# Substitutions in a minibinder against a Nocardia DUF4440 protein

The target is a DUF4440 domain-containing protein from Nocardia.

Target sequence: MRPNLNDPTADPTTQAVAAELAGELQRALETGDADLYDNSFAADVLWGTPFGALVIGHSQINAIHRGMMQPANSPAPASRFEVVVATSPAPGLIVTQIRRQAVDPGGFSEVALYVLVEREGKWWLSAAQNTPIDESKSALKRANSDSAS

Starting binder: MKEEYEKVIEKLSKSKDKELKGLKKKLQYYYGMIQQLLEHGVDVPPEDIAWMQSLIDYAEEQLRIRGQ

Modelled complex:
Amino acid sequence: MRPNLNDPTADPTTQAVAAELAGELQRALETGDADLYDNSFAADVLWGTPFGALVIGHSQINAIHRGMMQPANSPAPASRFEVVVATSPAPGLIVTQIRRQAVDPGGFSEVALYVLVEREGKWWLSAAQNTPIDESKSALKRANSDSAS
Amino acid sequence: MKEEYEKVIEKLSKSKDKELKGLKKKLQYYYGMIQQLLEHGVDVPPEDIAWMQSLIDYAEEQLRIRGQ
């Protein structure tokens, strides 16, 4: 029999931690603060880009995020972060999917899967995988199929 | 790609259309991310470069449709 892995007794903590992460990400983008955006990242975090590249380590992803948020590179787009789902499938483990939706119509949106691990009362981001929600990816896939014809 | 990107961004910057404003920010976000990844030696597969080009092409088409 397939087990339910989520611990429902942890749910208030699970939802609070996920909501705090979403709020922190949103505030960081609103202020252009890459250090706040990366605040929860473990030293050895696995950070999957929307393109499928993997950045390993807080130091490397923080340098990338600092570069992206420089005023000369344009301010980060205004976005709303919303928790789609959060579960605790093992003690000290939270898995959550958070949607990032650009405020402007025609802007981008993404979903990200986050894995958080608790150490001494603090929740550290162990892994993230960002996935674009984009008609252009669908259009490229369709165009490739058509060009094969 | 860089030259096409810059031209498209310039045209999008002149528009007051709300969807084109959003599209400009989307292009800037993804193009900027690719630039930062490359600067820091992170491998960006050719498929992702092609995807970025398709976003630029899409933006150019959206400008054409709107007569801009």

All structures and binding effects described here are predictions, and none has been measured.

## W51F

Predicted affinity with W51F is about the same as for the starting design, which stays the running best. On the binder's third helix, Trp51 rests against the target's Phe51. The smaller phenylalanine keeps that contact and adds target Pro132, suggesting that either ring suits this nonpolar patch.

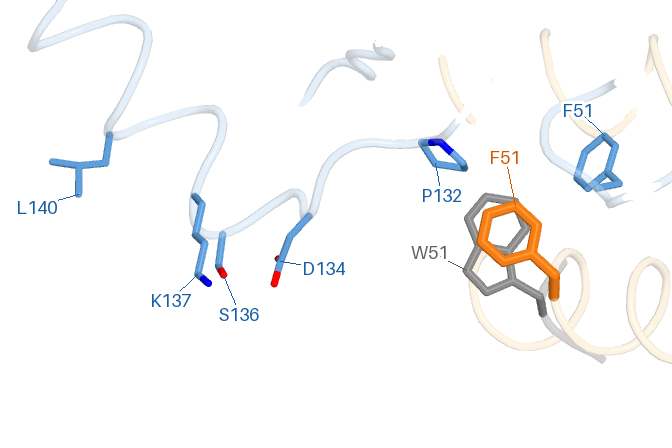
W51F near target Phe51 and Pro132, with the old side chain in gray, the new one in orange and target residues in blue. The close-ups each come from a single predicted structure, whose polar contacts are dashed; the text goes by what most predictions agree on, which may be fewer bonds.

## E19F

The predicted effect of E19F is neutral, and it is not kept. In the second helix, Glu19 lies against target Pro105, while phenylalanine also covers Gly106. Elsewhere, a salt bridge to target Asp134 and a hydrogen bond to target Ser74 disappear, perhaps offsetting the extra packing.

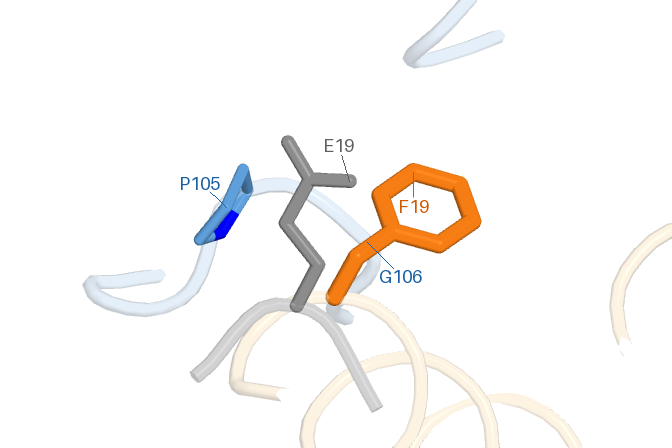
E19F beside target Pro105 and Gly106.

## L23Q

L23Q far outperforms the starting design in silico and becomes the running best. Leu23, in the second helix, only grazes the target loop at Gly106 and Gly107. Gln23 settles against Gly106, and their backbones form a hydrogen bond. A polar residue may sit more comfortably beside this exposed backbone, although some polar contacts elsewhere are lost.

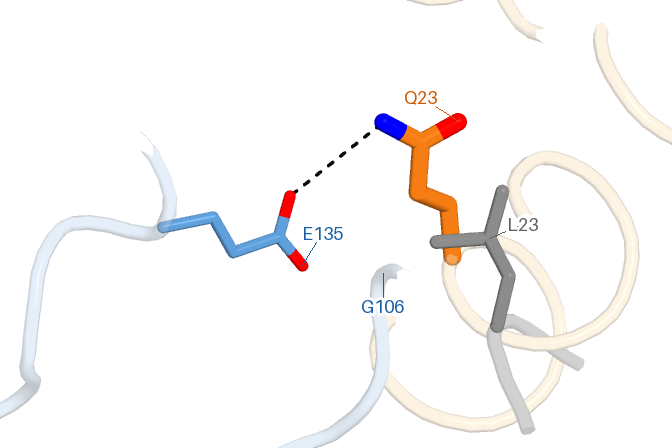
L23Q with target Gly106 and Glu135.

## K11R+E19Y+D43E

The calculation has no real preference between K11R+E19Y+D43E and the running best, which stands. Binder Tyr19 extends its position's contact from target Pro105 to Gly106. Arg11 finds no lasting partner, and Glu43 only brushes target Ala53, as the aspartate does.

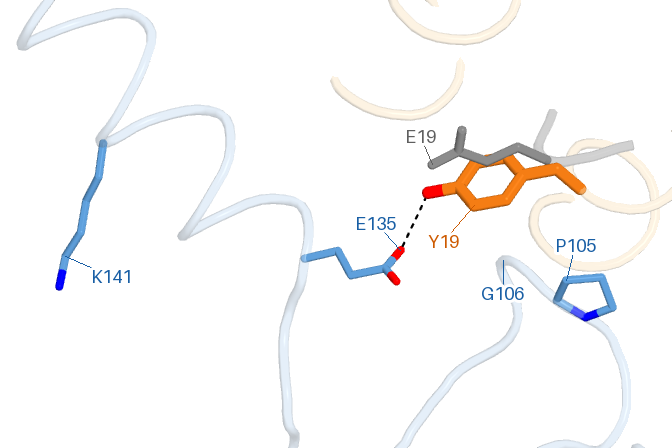
E19Y near target Pro105 and Gly106.

## K25Q+L37R+H40F

Predicted affinity is much lower with K25Q+L37R+H40F, and the candidate is dropped. In the running best, Lys25 forms a salt bridge with target Asp104, Leu37 meets target Thr49 and Phe51, and His40 lies on target Ala63 and Ile64. The candidate cannot be placed reliably, so its contacts are unknown. Removing a charge pair and putting arginine on a largely nonpolar surface are both plausible costs.

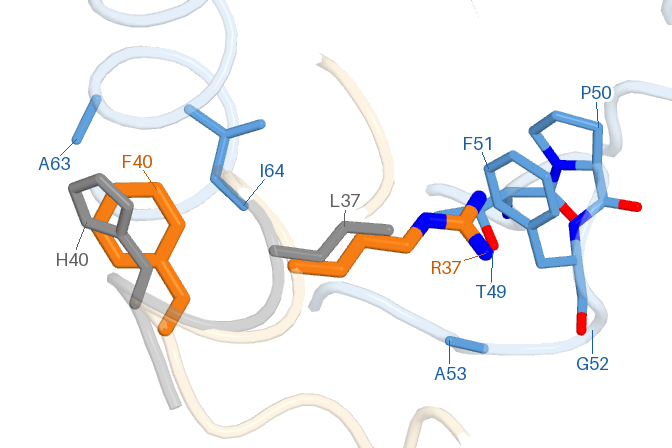
H40F and L37R, laid onto the earlier design's pose, near target Thr49, Phe51, Ala63 and Ile64.

## K11Q+Q36I+H40M

K11Q+Q36I+H40M is far inferior by the score and is set aside. Binder Gln36 spans Ile64, Gly67 and Met68 on a target helix, whereas isoleucine misses Met68. Met40 keeps the histidine's partners and adds target Gln60, and Gln11 has no stable contact. These modest differences do not account for so large a drop.

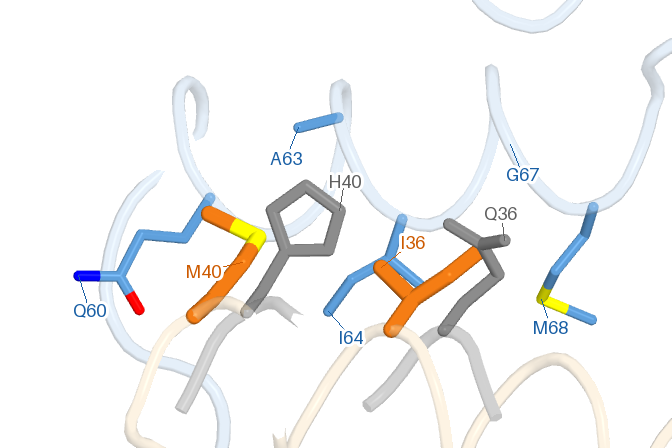
Q36I and H40M along target Gln60, Ile64, Gly67 and Met68.

## Y29Q

The calculation strongly disfavors Y29Q, so the tyrosine stays. From the middle of the second helix, Tyr29 nestles among target Met68, Ala76, Pro77, Arg100 and Phe108, and hydrogen-bonds to Arg100. Glutamine manages only a faint touch on Phe108. The binder shifts, losing its backbone bond to target Gly106 and its salt bridge to Asp104, which suggests that the ring anchors the whole arrangement.

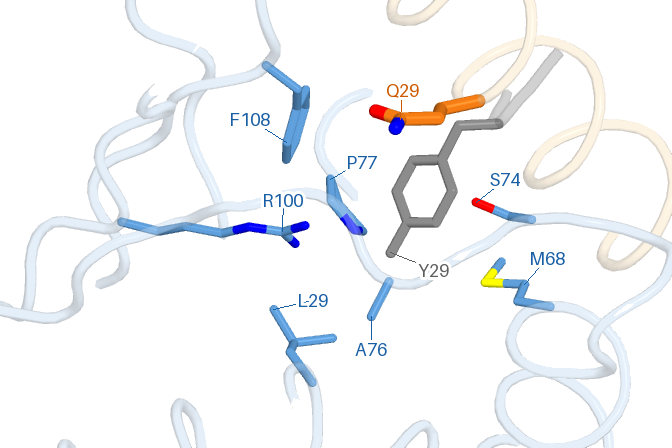
Y29Q among target Met68, Pro77, Arg100 and Phe108.

## K11Y

K11Y leaves predicted affinity essentially unchanged and is not carried forward. On the first helix, Lys11 skims target residues 134 to 136, while tyrosine leans on Ser136 and Ala139. Extra contact at this edge seems to count for little.

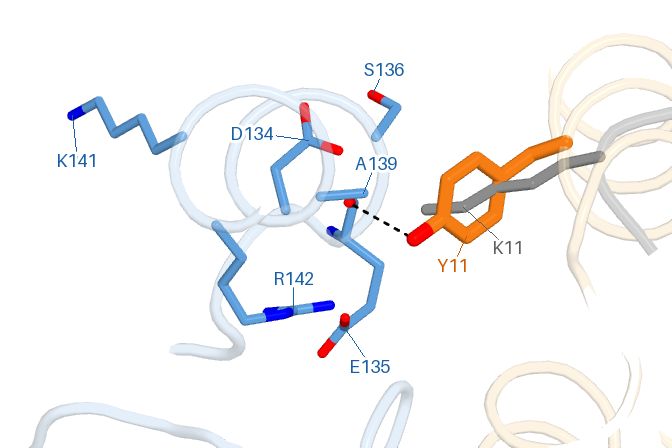
K11Y near target Ser136 and Ala139.

## Q36F

Q36F underperforms the running best in silico and is rejected. The ring keeps the glutamine's contacts with target Gly67 and Met68 but trades Ile64 for Asn73. Binder Met33 also exchanges target Pro50 for Phe108. Losing a side chain able to hydrogen-bond may matter, but the contacts give no clear explanation.

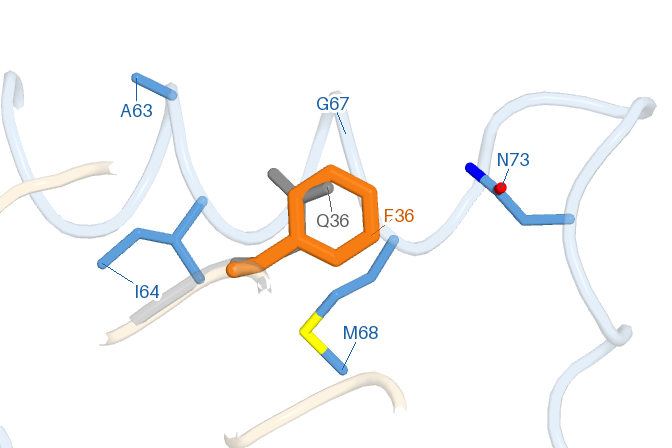
Q36F beside target Ile64, Gly67, Met68 and Asn73.

## Y29K+G32I+L37F

For Y29K+G32I+L37F the predicted effect is strongly negative, and the running best holds. No trustworthy binding geometry emerges. The candidate gives up the Tyr29 ring and adds bulk both at Gly32, near target Met68, and at Leu37, against target Thr49 and Phe51. Given Y29Q, losing the tyrosine could be enough, though the three effects cannot be separated.

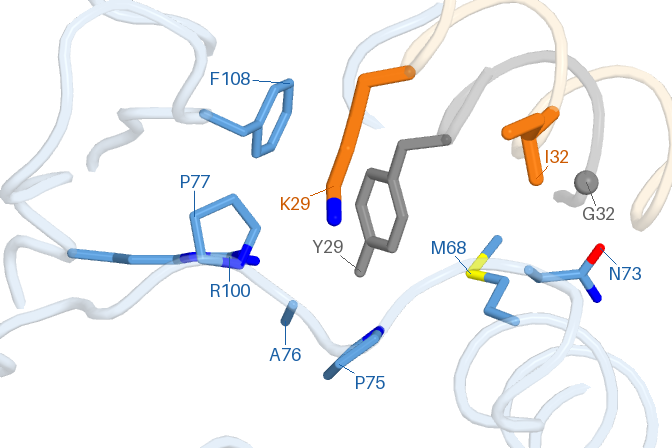
Y29K and G32I with target Met68, Pro77, Arg100 and Phe108.

## D48G

Predicted affinity is much higher with D48G, which joins L23Q in the running best. Asp48, on the third helix, has no persistent target contact, and glycine only just reaches target Phe51, so direct contacts do not explain the gain. One possibility is that removing a charged group, which is costly to shield from water, lets this helix sit more easily by the target's ring.

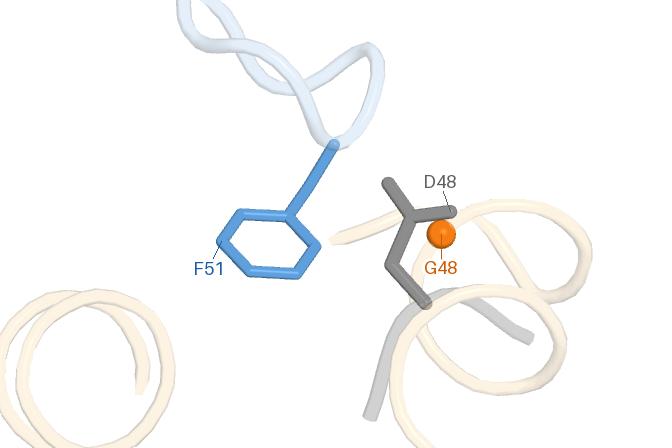
D48G near target Phe51, with the old binder laid onto the new pose.

## I34M

By the score, I34M is inferior, and it is not kept. Both side chains reach from the second helix to target Phe51, while the binder's hydrogen bonds to target Gly106 rearrange. Flexible methionine may be more costly to hold against the ring than a compact, branched residue.

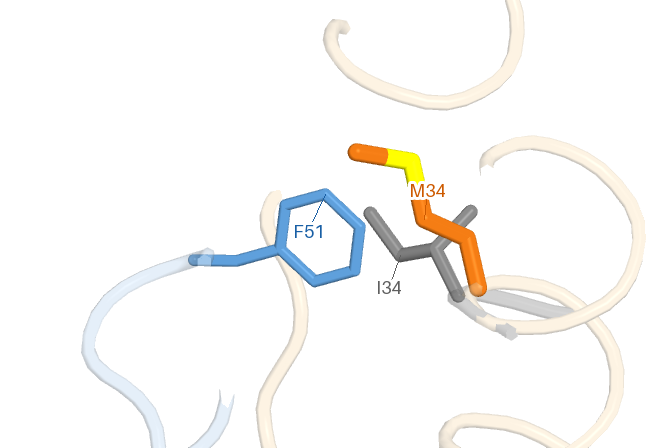
I34M beside target Phe51.

## E19F+Y30L+I34L

E19F+Y30L+I34L is favored by the calculation, and all three substitutions enter the running best. Phe19 lies across target Pro105 and Gly106, giving up the glutamate's hydrogen bond to that loop. Leu30 retains target Phe51 and Phe108 but loses the tyrosine's contact with Pro50 and hydrogen bond to Glu110. Leu34, like isoleucine, meets target Phe51.

The leucines may fit this aromatic surface better, since E19F alone is neutral in the starting design. That is a different background, however, so the credit belongs to the set.

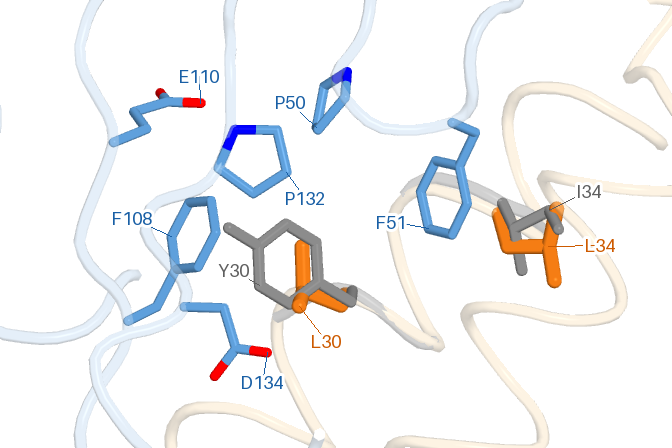
Y30L and I34L with target Pro50, Phe51, Phe108 and Glu110.

## M52Q

M52Q performs on a par with the running best in silico and is not adopted. Methionine and glutamine both touch target Phe51 from the third helix, so this position appears to tolerate a polar side chain of similar length.

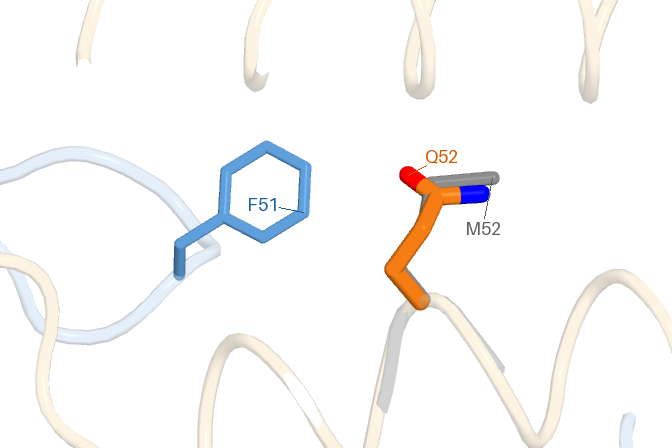
M52Q next to target Phe51.

## E61L

E61L makes little difference to predicted affinity, and Glu61 stays. Neither residue at this third-helix position holds a contact with the target, consistent with its charge mattering little.

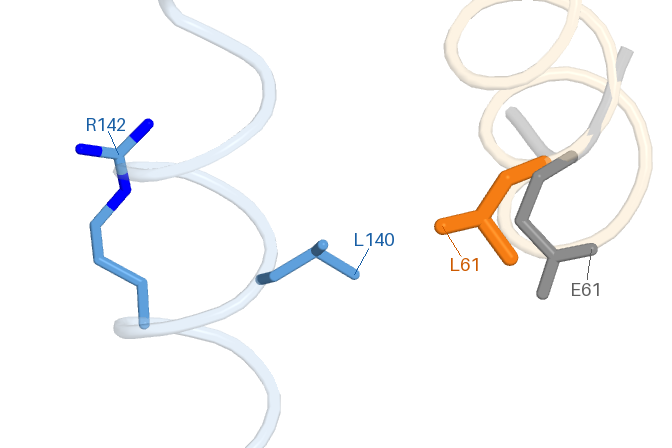
E61L with target Leu140 and Arg142.

## G22T+Q28Y+V42E

Together, G22T+Q28Y+V42E have a neutral predicted effect, leaving the running best in place. Thr22 meets target Asp104 and Gly106 more fully than glycine does. Tyr28 moves its position's hydrogen bond from target Ser74 to Asn73, and loop residue Glu42 keeps target Val55 while bonding to Gln60. Binder Lys25 loses its packing and its salt bridge to Asp104, possibly cancelling these gains.

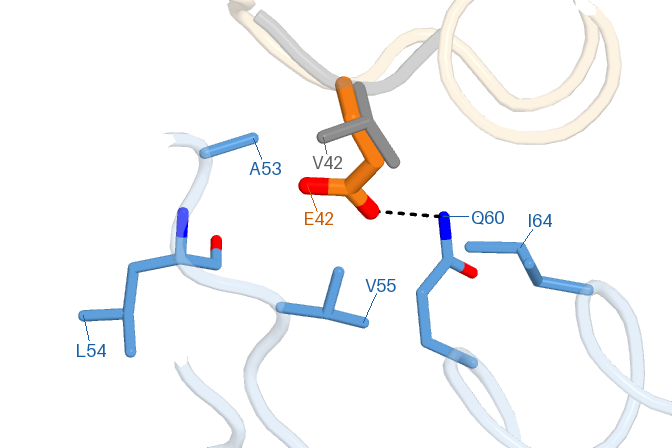
V42E near target Val55 and Gln60.

## W51F in the updated binder

W51F again comes out level by the score, and tryptophan is retained. Both rings contact target Phe51 and Pro132, with the smaller one exchanging Pro50 for Asp134. The shared aromatic packing seems sufficient.

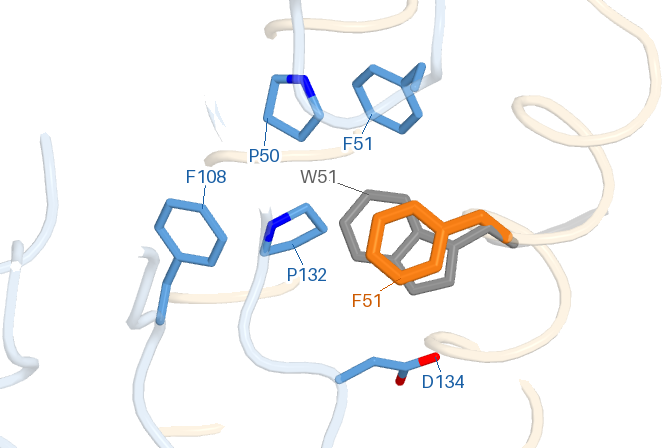
W51F among target Pro50, Phe51, Pro132 and Asp134.

## Q36W

The calculation neither favors nor disfavors Q36W, so it is left out. Tryptophan covers target Gly67 and Met68 just as glutamine does, while binder His40 loses its backbone hydrogen bond with target Gln60. There appears to be room for a large ring, but no net reward.

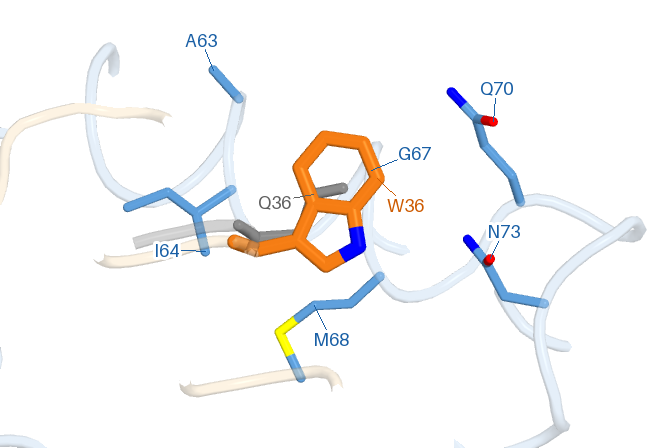
Q36W against target Gly67 and Met68.

## Q36Y

With Q36Y, predicted affinity is about the same, and the running best is unchanged. Tyrosine preserves the packing on target Gly67 and Met68 and adds hydrogen bonds to Gln70, Asn73 and the Gly67 backbone. These may simply replace bonds that the same groups would make with water.

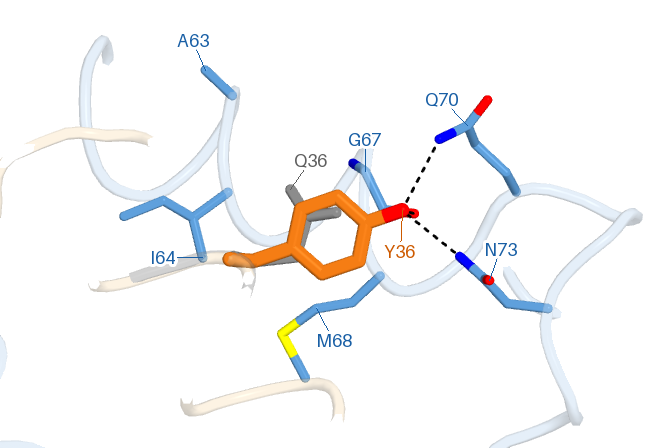
Q36Y with target Gly67, Met68, Gln70 and Asn73.

## The best design and what the target wants

The overall best carries E19F+L23Q+Y30L+I34L+D48G, and its predicted affinity is far higher than that of the starting design.

Final binder: MKEEYEKVIEKLSKSKDKFLKGQKKKLQYLYGMLQQLLEHGVDVPPEGIAWMQSLIDYAEEQLRIRGQ

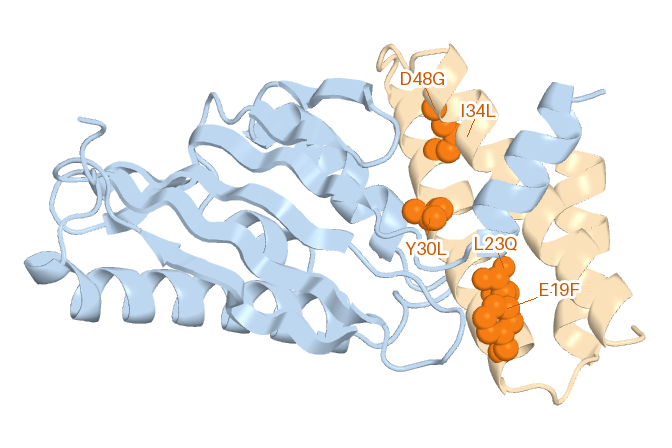
The final complex, with the target in pale blue, the binder in pale orange and side chains that differ from the start as orange spheres.

The predictions favor an interface carried by the binder's second helix, with Tyr29 filling the site between target Met68, Pro77, Arg100 and Phe108. Next to it, they favor nonpolar side chains around target Phe51, supplied by Leu30, Leu34, Met33, Leu37 and either tryptophan or phenylalanine at binder position 51. The largest predicted gains come from glutamine at position 23, beside target Gly106, and from glycine in place of aspartate at 48. Binder Lys25 pairs with target Asp104, though one candidate loses that bridge at no net cost.

The calculations argue most clearly against replacing Tyr29, and also against methionine at 34. Phenylalanine at 36 is disfavored, whereas tryptophan and tyrosine match glutamine in a later background. Leu37 and His40 deserve caution: every candidate that changes either fares much worse, although always with other substitutions present. Extra contacts at the rim, even hydrogen bonds, bring little predicted benefit by themselves.